User: The target is the carrier domain of the nonribosomal peptide synthetase ataP from Aspergillus terreus.

Target sequence: NEMSPTEQRVAAIWADILNMDRAQISRDSNFLAAGGHSLLQLRLAGRLNRAFNCSVPITDLVKAATLRDLSQRIDKLQ

Starting antibody Fv, numbered sequentially along each chain: VH: QITLKESGPTLVKPTQTLTLTCTFSGFSLSTLNVKDSWIRQPPGKALEWLASINSNGNKYYNPSLKSRLTVTKDTSKNQVVLTMTNMDPVDTATYYCARTDVDMFEYWGQGTLVTVSS VL: DIQMTQSPSSLSTSVGDRVTITCRASQDIYYNLAWYQQKPGKAPKLLIYDANVLASGVASRFSGSGSGTDFTFTISSLQPEDVATYFCQQTHEYPRTFGQGTKLEIK

Computed backbone of the complex, before any changes:
Amino acid sequence: NEMSPTEQRVAAIWADILNMDRAQISRDSNFLAAGGHSLLQLRLAGRLNRAFNCSVPITDLVKAATLRDLSQRIDKLQ
Amino acid sequence: QITLKESGPTLVKPTQTLTLTCTFSGFSLSTLNVKDSWIRQPPGKALEWLASINSNGNKYYNPSLKSRLTVTKDTSKNQVVLTMTNMDPVDTATYYCARTDVDMFEYWGQGTLVTVSS
Amino acid sequence: DIQMTQSPSSLSTSVGDRVTITCRASQDIYYNLAWYQQKPGKAPKLLIYDANVLASGVASRFSGSGSGTDFTFTISSLQPEDVATYFCQQTHEYPRTFGQGTKLEIK
Repeated sequence: NEMSPTEQRVAAIWADILNMDRAQISRDSNFLAAGGHSLLQLRLAGRLNRAFNCSVPITDLVKAATLRDLSQRIDKLQ
Repeated sequence: QITLKESGPTLVKPTQTLTLTCTFSGFSLSTLNVKDSWIRQPPGKALEWLASINSNGNKYYNPSLKSRLTVTKDTSKNQVVLTMTNMDPVDTATYYCARTDVDMFEYWGQGTLVTVSS
Repeated sequence: DIQMTQSPSSLSTSVGDRVTITCRASQDIYYNLAWYQQKPGKAPKLLIYDANVLASGVASRFSGSGSGTDFTFTISSLQPEDVATYFCQQTHEYPRTFGQGTKLEIK
């Protein structure tokens, strides 16, 4: 299945931060497992907050098992 | 604040190989997850992306030019090098290097005009 | 490859005017678009990334909007120092591709 618009936007930012090709990211990808340590989690939060004009709690980043889960949490903040 | 400077020949004959070096200097807050790129611009025309090299070593090339391009990075010299083979007059352009960091700060060199002529 | 088409190719307007430049992608690039400013003899300067996020240190009169295939760059009130050529760039996939540019001048 294709990613939703939110998932696509999150994936692009995620890939940027991790120096990954966006094609390597799926709905089921996990940020920490892909090398997203705590400093990069803070950078991810900042980028997402600016892109979506929201305030993603750091706990949501830590608790989100997948890109899809994180995107759903962002959708609820909208 | 970092600065980037392109160096190399400004005049190249057709069929020759161009080697351009981008040298980074100055203070940088982080080199974590930076992306370094080469972009060219023929006089009066659009920008054309050539190649990128990420801090993790991954390389990407413009597929229309891929057989002619090599990008490498020497972190001990703070340099990124572009090699482009079989130069042709249509390759006459200003060549820029650029760096984008994880916080989306983006830095460009001043550019160097490379003329390909007999 | 993703083609980026800008409109208009040139624009002449007065100080204080609202300026609108558009960029169309040949396929869906979601929000993966940047806008650059380039003055003669100078390197491009990043103004906007992720379609609508203002780069650090860029004046608030600049803005971007749109998603998918249609994007708009706006200067809310043109200043003399804004005379330049403006380019869009898609950041969705490799190869990165640029629009042909819009030359902005003051009447």

Advisor: All structures and binding effects here are computed rather than measured, so they may be mistaken.

User: The first step is heavy-chain M104->P in CDR-H3, where the methionine rests against target R47. Does it sacrifice binding strength?

Advisor: Yes, much of the predicted strength is lost. The variant has no reliable pose, but proline probably cannot reach along the arginine and may distort the loop. The starting design remains the incumbent.

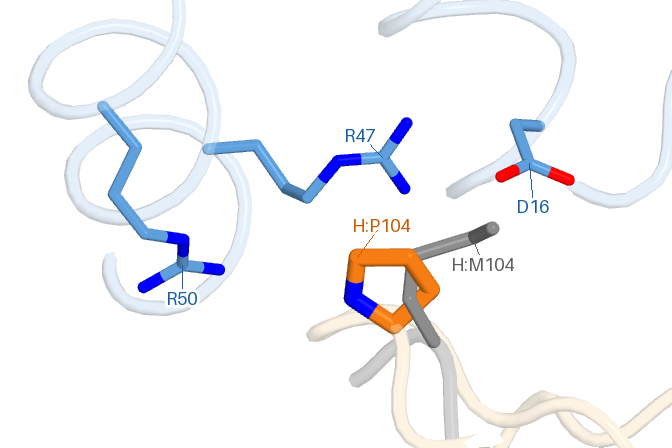
Heavy-chain M104->P, with the old side chain gray, the new one orange, and target D16, R47 and R50 blue. In every panel, a dashed line is a polar contact in that particular model; some don't hold up in repeat predictions, and the text doesn't count them.

User: Next door, heavy-chain D103 lies against target R43 and forms a salt bridge with it. Is the D103->W variant worse at binding than the incumbent?

Advisor: Yes, it is predicted to be far worse. Its placement is uncertain, so new contacts are unknown. Tryptophan may simply be too bulky here.

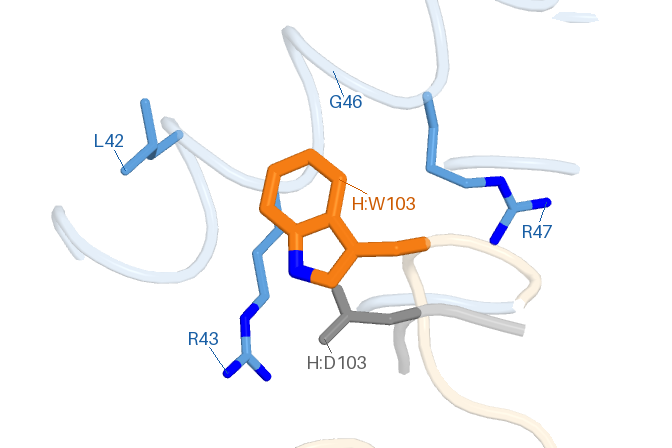
Heavy-chain D103->W with target L42, R43, G46 and R47.

User: Heavy-chain N54, in CDR-H2, touches target N19. Is the N54->Q variant a stronger binder?

Advisor: Yes, far stronger in the prediction, and it becomes the incumbent. Glutamine still touches that target loop residue, while the backbone of heavy-chain V102 gains a hydrogen bond to target R47. A slightly longer neutral amide may let the wider interface settle better.

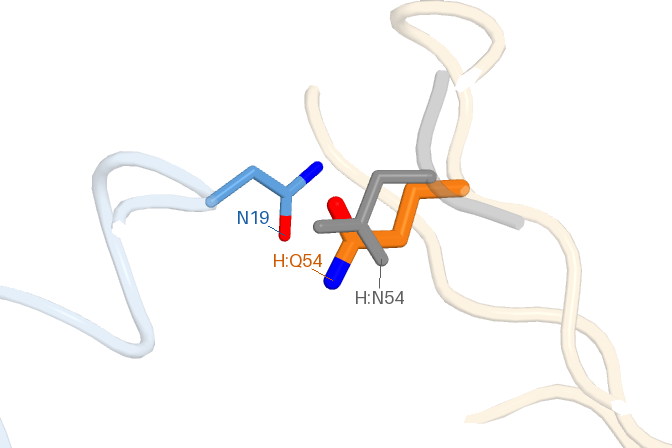
Heavy-chain N54->Q beside target N19.

User: Light-chain Y31, in CDR-L1, leans on target R9. Does Y31->F reduce affinity?

Advisor: Yes, predicted affinity falls sharply. Phenylalanine keeps the contact, so the contacts don't explain the loss, though the comparison suggests that the hydroxyl matters.

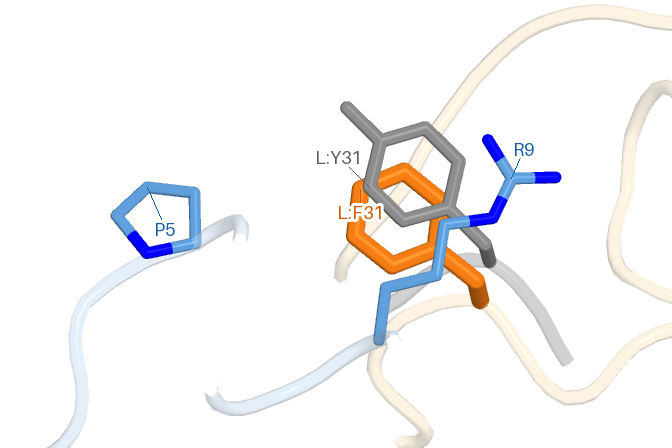
Light-chain Y31->F with target P5 and R9.

User: Heavy-chain L32, in CDR-H1, nestles against target L40. Does L32->N cost binding strength?

Advisor: Yes, the computed cost is large, and no dependable pose emerges. A polar amide is probably a poor partner for the target's hydrophobic leucine.

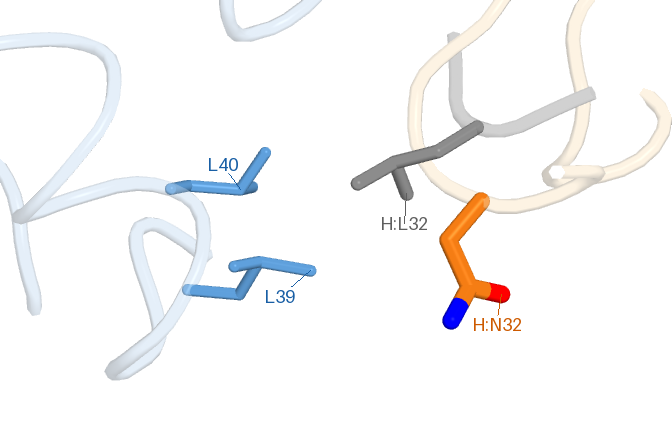
Heavy-chain L32->N with target L39 and L40.

User: In the incumbent, light-chain Y30 touches target Q8 and hydrogen-bonds to it. Is the Y30->R variant worse at binding?

Advisor: Yes, it is expected to be much worse, and it cannot be placed with confidence. Losing the aromatic ring may hurt, as may adding positive charge opposite an arginine-rich surface.

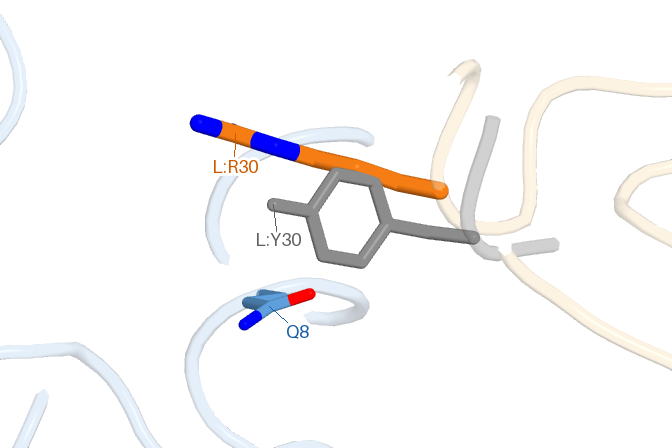
Light-chain Y30->R beside target Q8.

User: Light-chain D50, in CDR-L2, forms a salt bridge with target R47, and its backbone hydrogen-bonds to target R9. Is the D50->I variant a stronger binder?

Advisor: No, it is modelled as far weaker, with no settled binding geometry. Isoleucine presumably leaves the arginines facing a hydrophobic group where they had a countercharge.

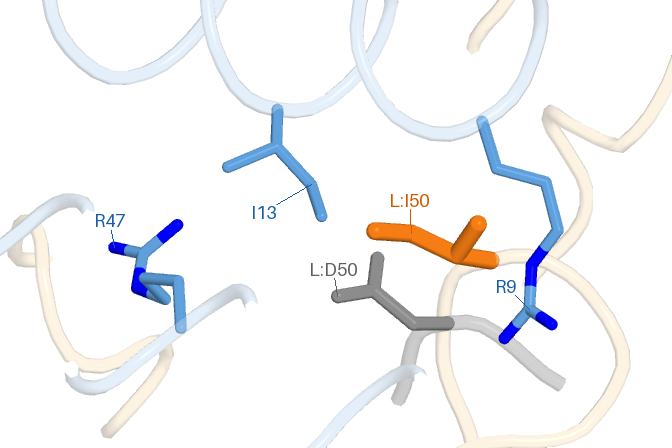
Light-chain D50->I with target R9, I13 and R47.

User: Light-chain H92, in CDR-L3, sits against target R22, hydrogen-bonding through both side chain and backbone. Does H92->F reduce affinity?

Advisor: No, predicted affinity stays about the same, and the incumbent is kept. Phenylalanine retains the packing and the backbone bond, which suggests that the side-chain bond is dispensable.

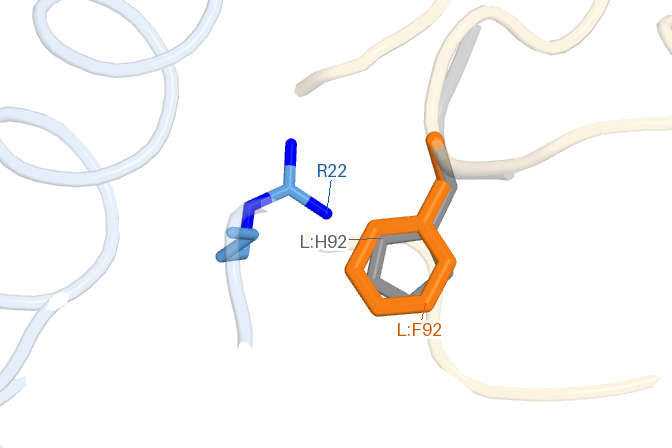
Light-chain H92->F beside target R22.

User: Light-chain V53, in CDR-L2, contacts target R50 and A51. Does V53->W sacrifice binding strength?

Advisor: Yes, predicted strength drops steeply, and the pose is unresolved. The large indole may not fit against this target helix.

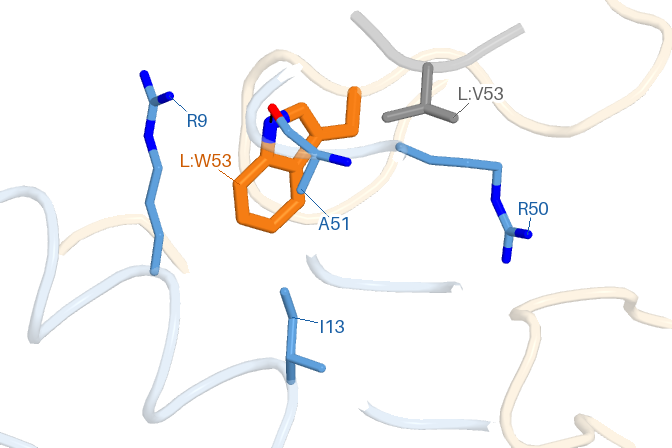
Light-chain V53->W with target R9, I13, R50 and A51.

User: Back at light-chain Y31, whose side chain meets target R9, is the Y31->D variant worse than the incumbent?

Advisor: Yes, its predicted binding is far worse, without a trustworthy pose. An opposite charge apparently cannot replace tyrosine here. Given the phenylalanine result, the site may need the hydroxyl-bearing ring intact.

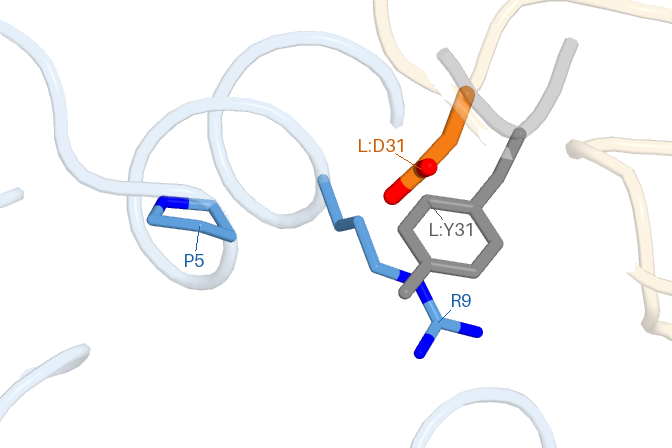
Light-chain Y31->D with target P5 and R9.

User: Heavy-chain S55, in CDR-H2, only grazes target N19 in the incumbent. Is the S55->K variant a stronger binder?

Advisor: No, it is expected to bind about as well, so serine stays. Lysine makes similarly faint contact, probably leaving its extra length and charge with little to engage.

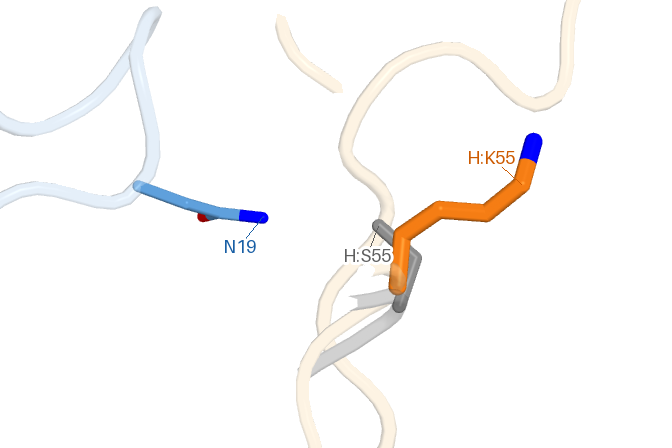
Heavy-chain S55->K beside target N19.

User: Heavy-chain M104->Q again replaces the methionine lying against target R47. Does this mutation reduce affinity?

Advisor: Yes, computed affinity is greatly reduced. Glutamine keeps the contact and adds a hydrogen bond to that arginine, but light-chain H92 loses its backbone bond to target R22. As with proline, methionine's long, nonpolar side chain may be what is missed.

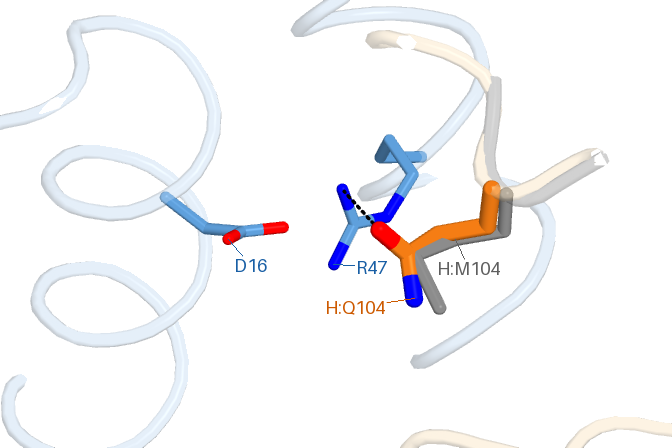
Heavy-chain M104->Q with target D16 and R47.

User: Heavy-chain Q54->K replaces the adopted glutamine, which touches target N19. Does it give up binding strength?

Advisor: Yes, a great deal in the prediction. Lysine keeps that contact, hydrogen-bonds to the backbone of target M20 and forms a salt bridge with target D21, which also gains a hydrogen bond from heavy-chain Y60. However, heavy-chain K35 loses its salt bridge to target D16 and its hydrogen bonds to that residue's backbone and target N19. The new contacts seem to displace a more valuable network.

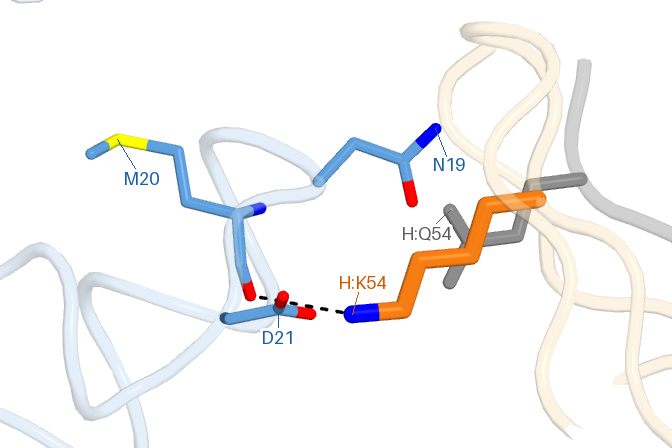
Heavy-chain Q54->K with target N19, M20 and D21.

User: Heavy-chain T100, in CDR-H3, has no consistent contact with the target. Is the T100->R variant worse at binding than the incumbent?

Advisor: No, it is predicted to be better, and the mutation joins heavy-chain N54->Q in the incumbent. Arginine forms a salt bridge with target D16, and heavy-chain L32 gains contact with target H37. These gains apparently outweigh any repulsion from nearby target R47.

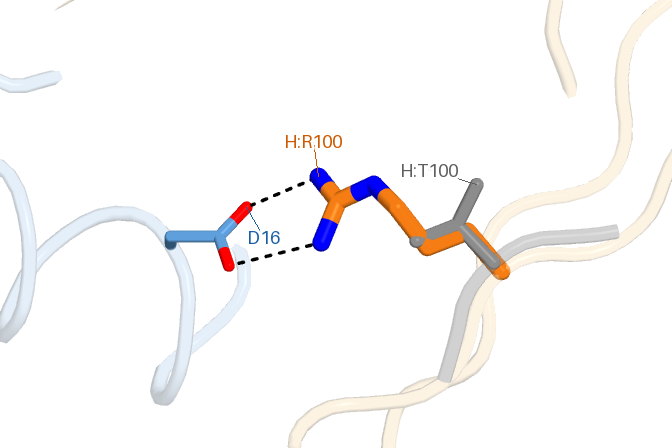
Heavy-chain T100->R beside target D16.

User: Heavy-chain D103->Q removes the charge that pairs with target R43. Is this variant a stronger binder?

Advisor: No, its modelled binding is about equal, so aspartate stays. Glutamine lies against the arginine and hydrogen-bonds to it. Light-chain V53 gains contact with target A51, while heavy-chain L32 loses target H37. A neutral polar partner seems sufficient, which points to bulk as tryptophan's earlier problem.

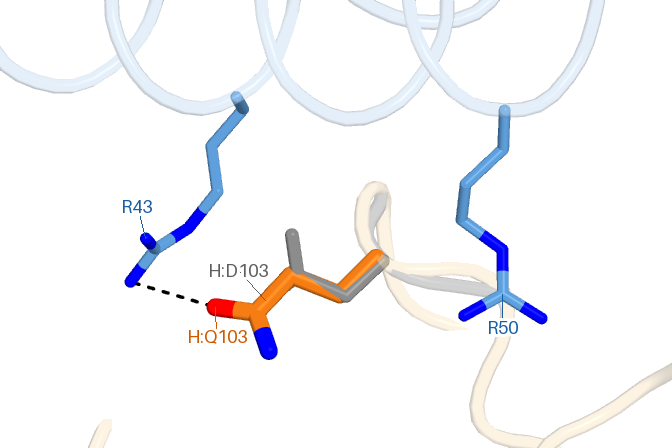
Heavy-chain D103->Q with target R43 and R50.

User: In the incumbent, light-chain V53 rests on target R50. Does V53->E lower affinity?

Advisor: Yes, predicted affinity is far lower, despite the prospect of a salt bridge. No reliable pose shows why, but alongside the tryptophan result, this suggests a preference for a small hydrophobic residue.

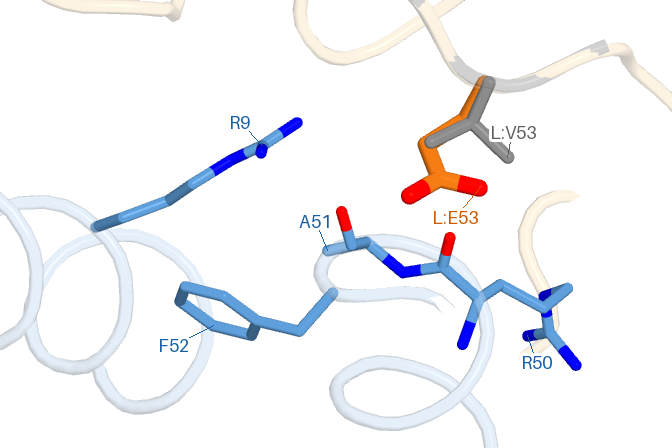
Light-chain V53->E laid onto the incumbent's pose, with target R9, R50, A51 and F52.

User: Heavy-chain N56, in CDR-H2, hydrogen-bonds to the backbone of target N19. Does N56->F sacrifice binding strength?

Advisor: Yes, the expected loss is large, and the pose is uncertain. Phenylalanine's side chain cannot make that bond and may crowd the target loop.

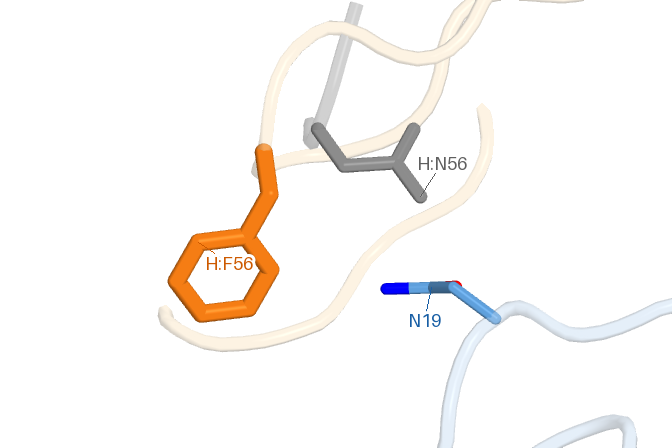
Heavy-chain N56->F beside target N19.

User: Which design is best overall?

Advisor: The one carrying heavy-chain N54->Q and T100->R. It is predicted to bind far better than the starting design, with a confidently modelled interface.

Its sequence: VH: QITLKESGPTLVKPTQTLTLTCTFSGFSLSTLNVKDSWIRQPPGKALEWLASIQSNGNKYYNPSLKSRLTVTKDTSKNQVVLTMTNMDPVDTATYYCARRDVDMFEYWGQGTLVTVSS VL: DIQMTQSPSSLSTSVGDRVTITCRASQDIYYNLAWYQQKPGKAPKLLIYDANVLASGVASRFSGSGSGTDFTFTISSLQPEDVATYFCQQTHEYPRTFGQGTKLEIK

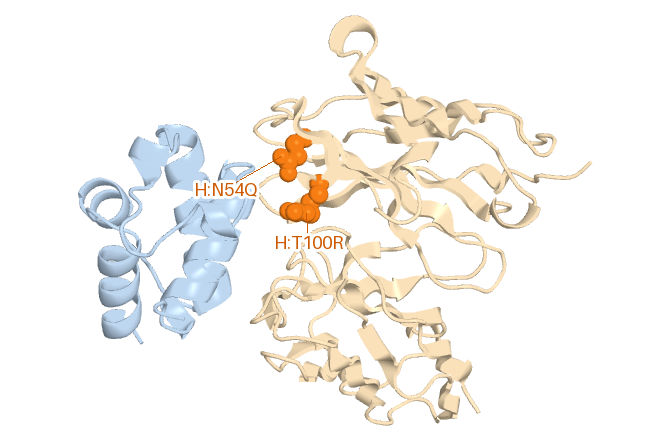
The final complex, with the target pale blue, the binder pale orange and the side chains that differ from the start as orange spheres.

User: What does this target want from a binder?

Advisor: Around target D16 and N19, the predictions favor a polar network: positive heavy-chain K35 and R100 for the aspartate, and neutral amides at heavy-chain N33, Q54 and N56 along the adjoining stretch.

For the target's helical arginines, they favor shape as much as charge. Target R47 takes acidic light-chain D50 and long, nonpolar heavy-chain M104. Target R43 accepts aspartate or glutamine at heavy-chain 103, and target R50 suits compact light-chain V53. Light-chain Y30 and Y31 are best kept as tyrosines against target Q8 and R9, and heavy-chain L32 as a hydrophobic partner for target L40. Light-chain 92 tolerates phenylalanine and heavy-chain 55 tolerates lysine, without gain.

The predictions disfavor large aromatics at heavy-chain 56 and 103 or light-chain 53, proline at heavy-chain 104, and acids at light-chain 31 or 53. They also argue against gaining hydrogen bonds or salt bridges at the expense of established ones, especially those of heavy-chain K35.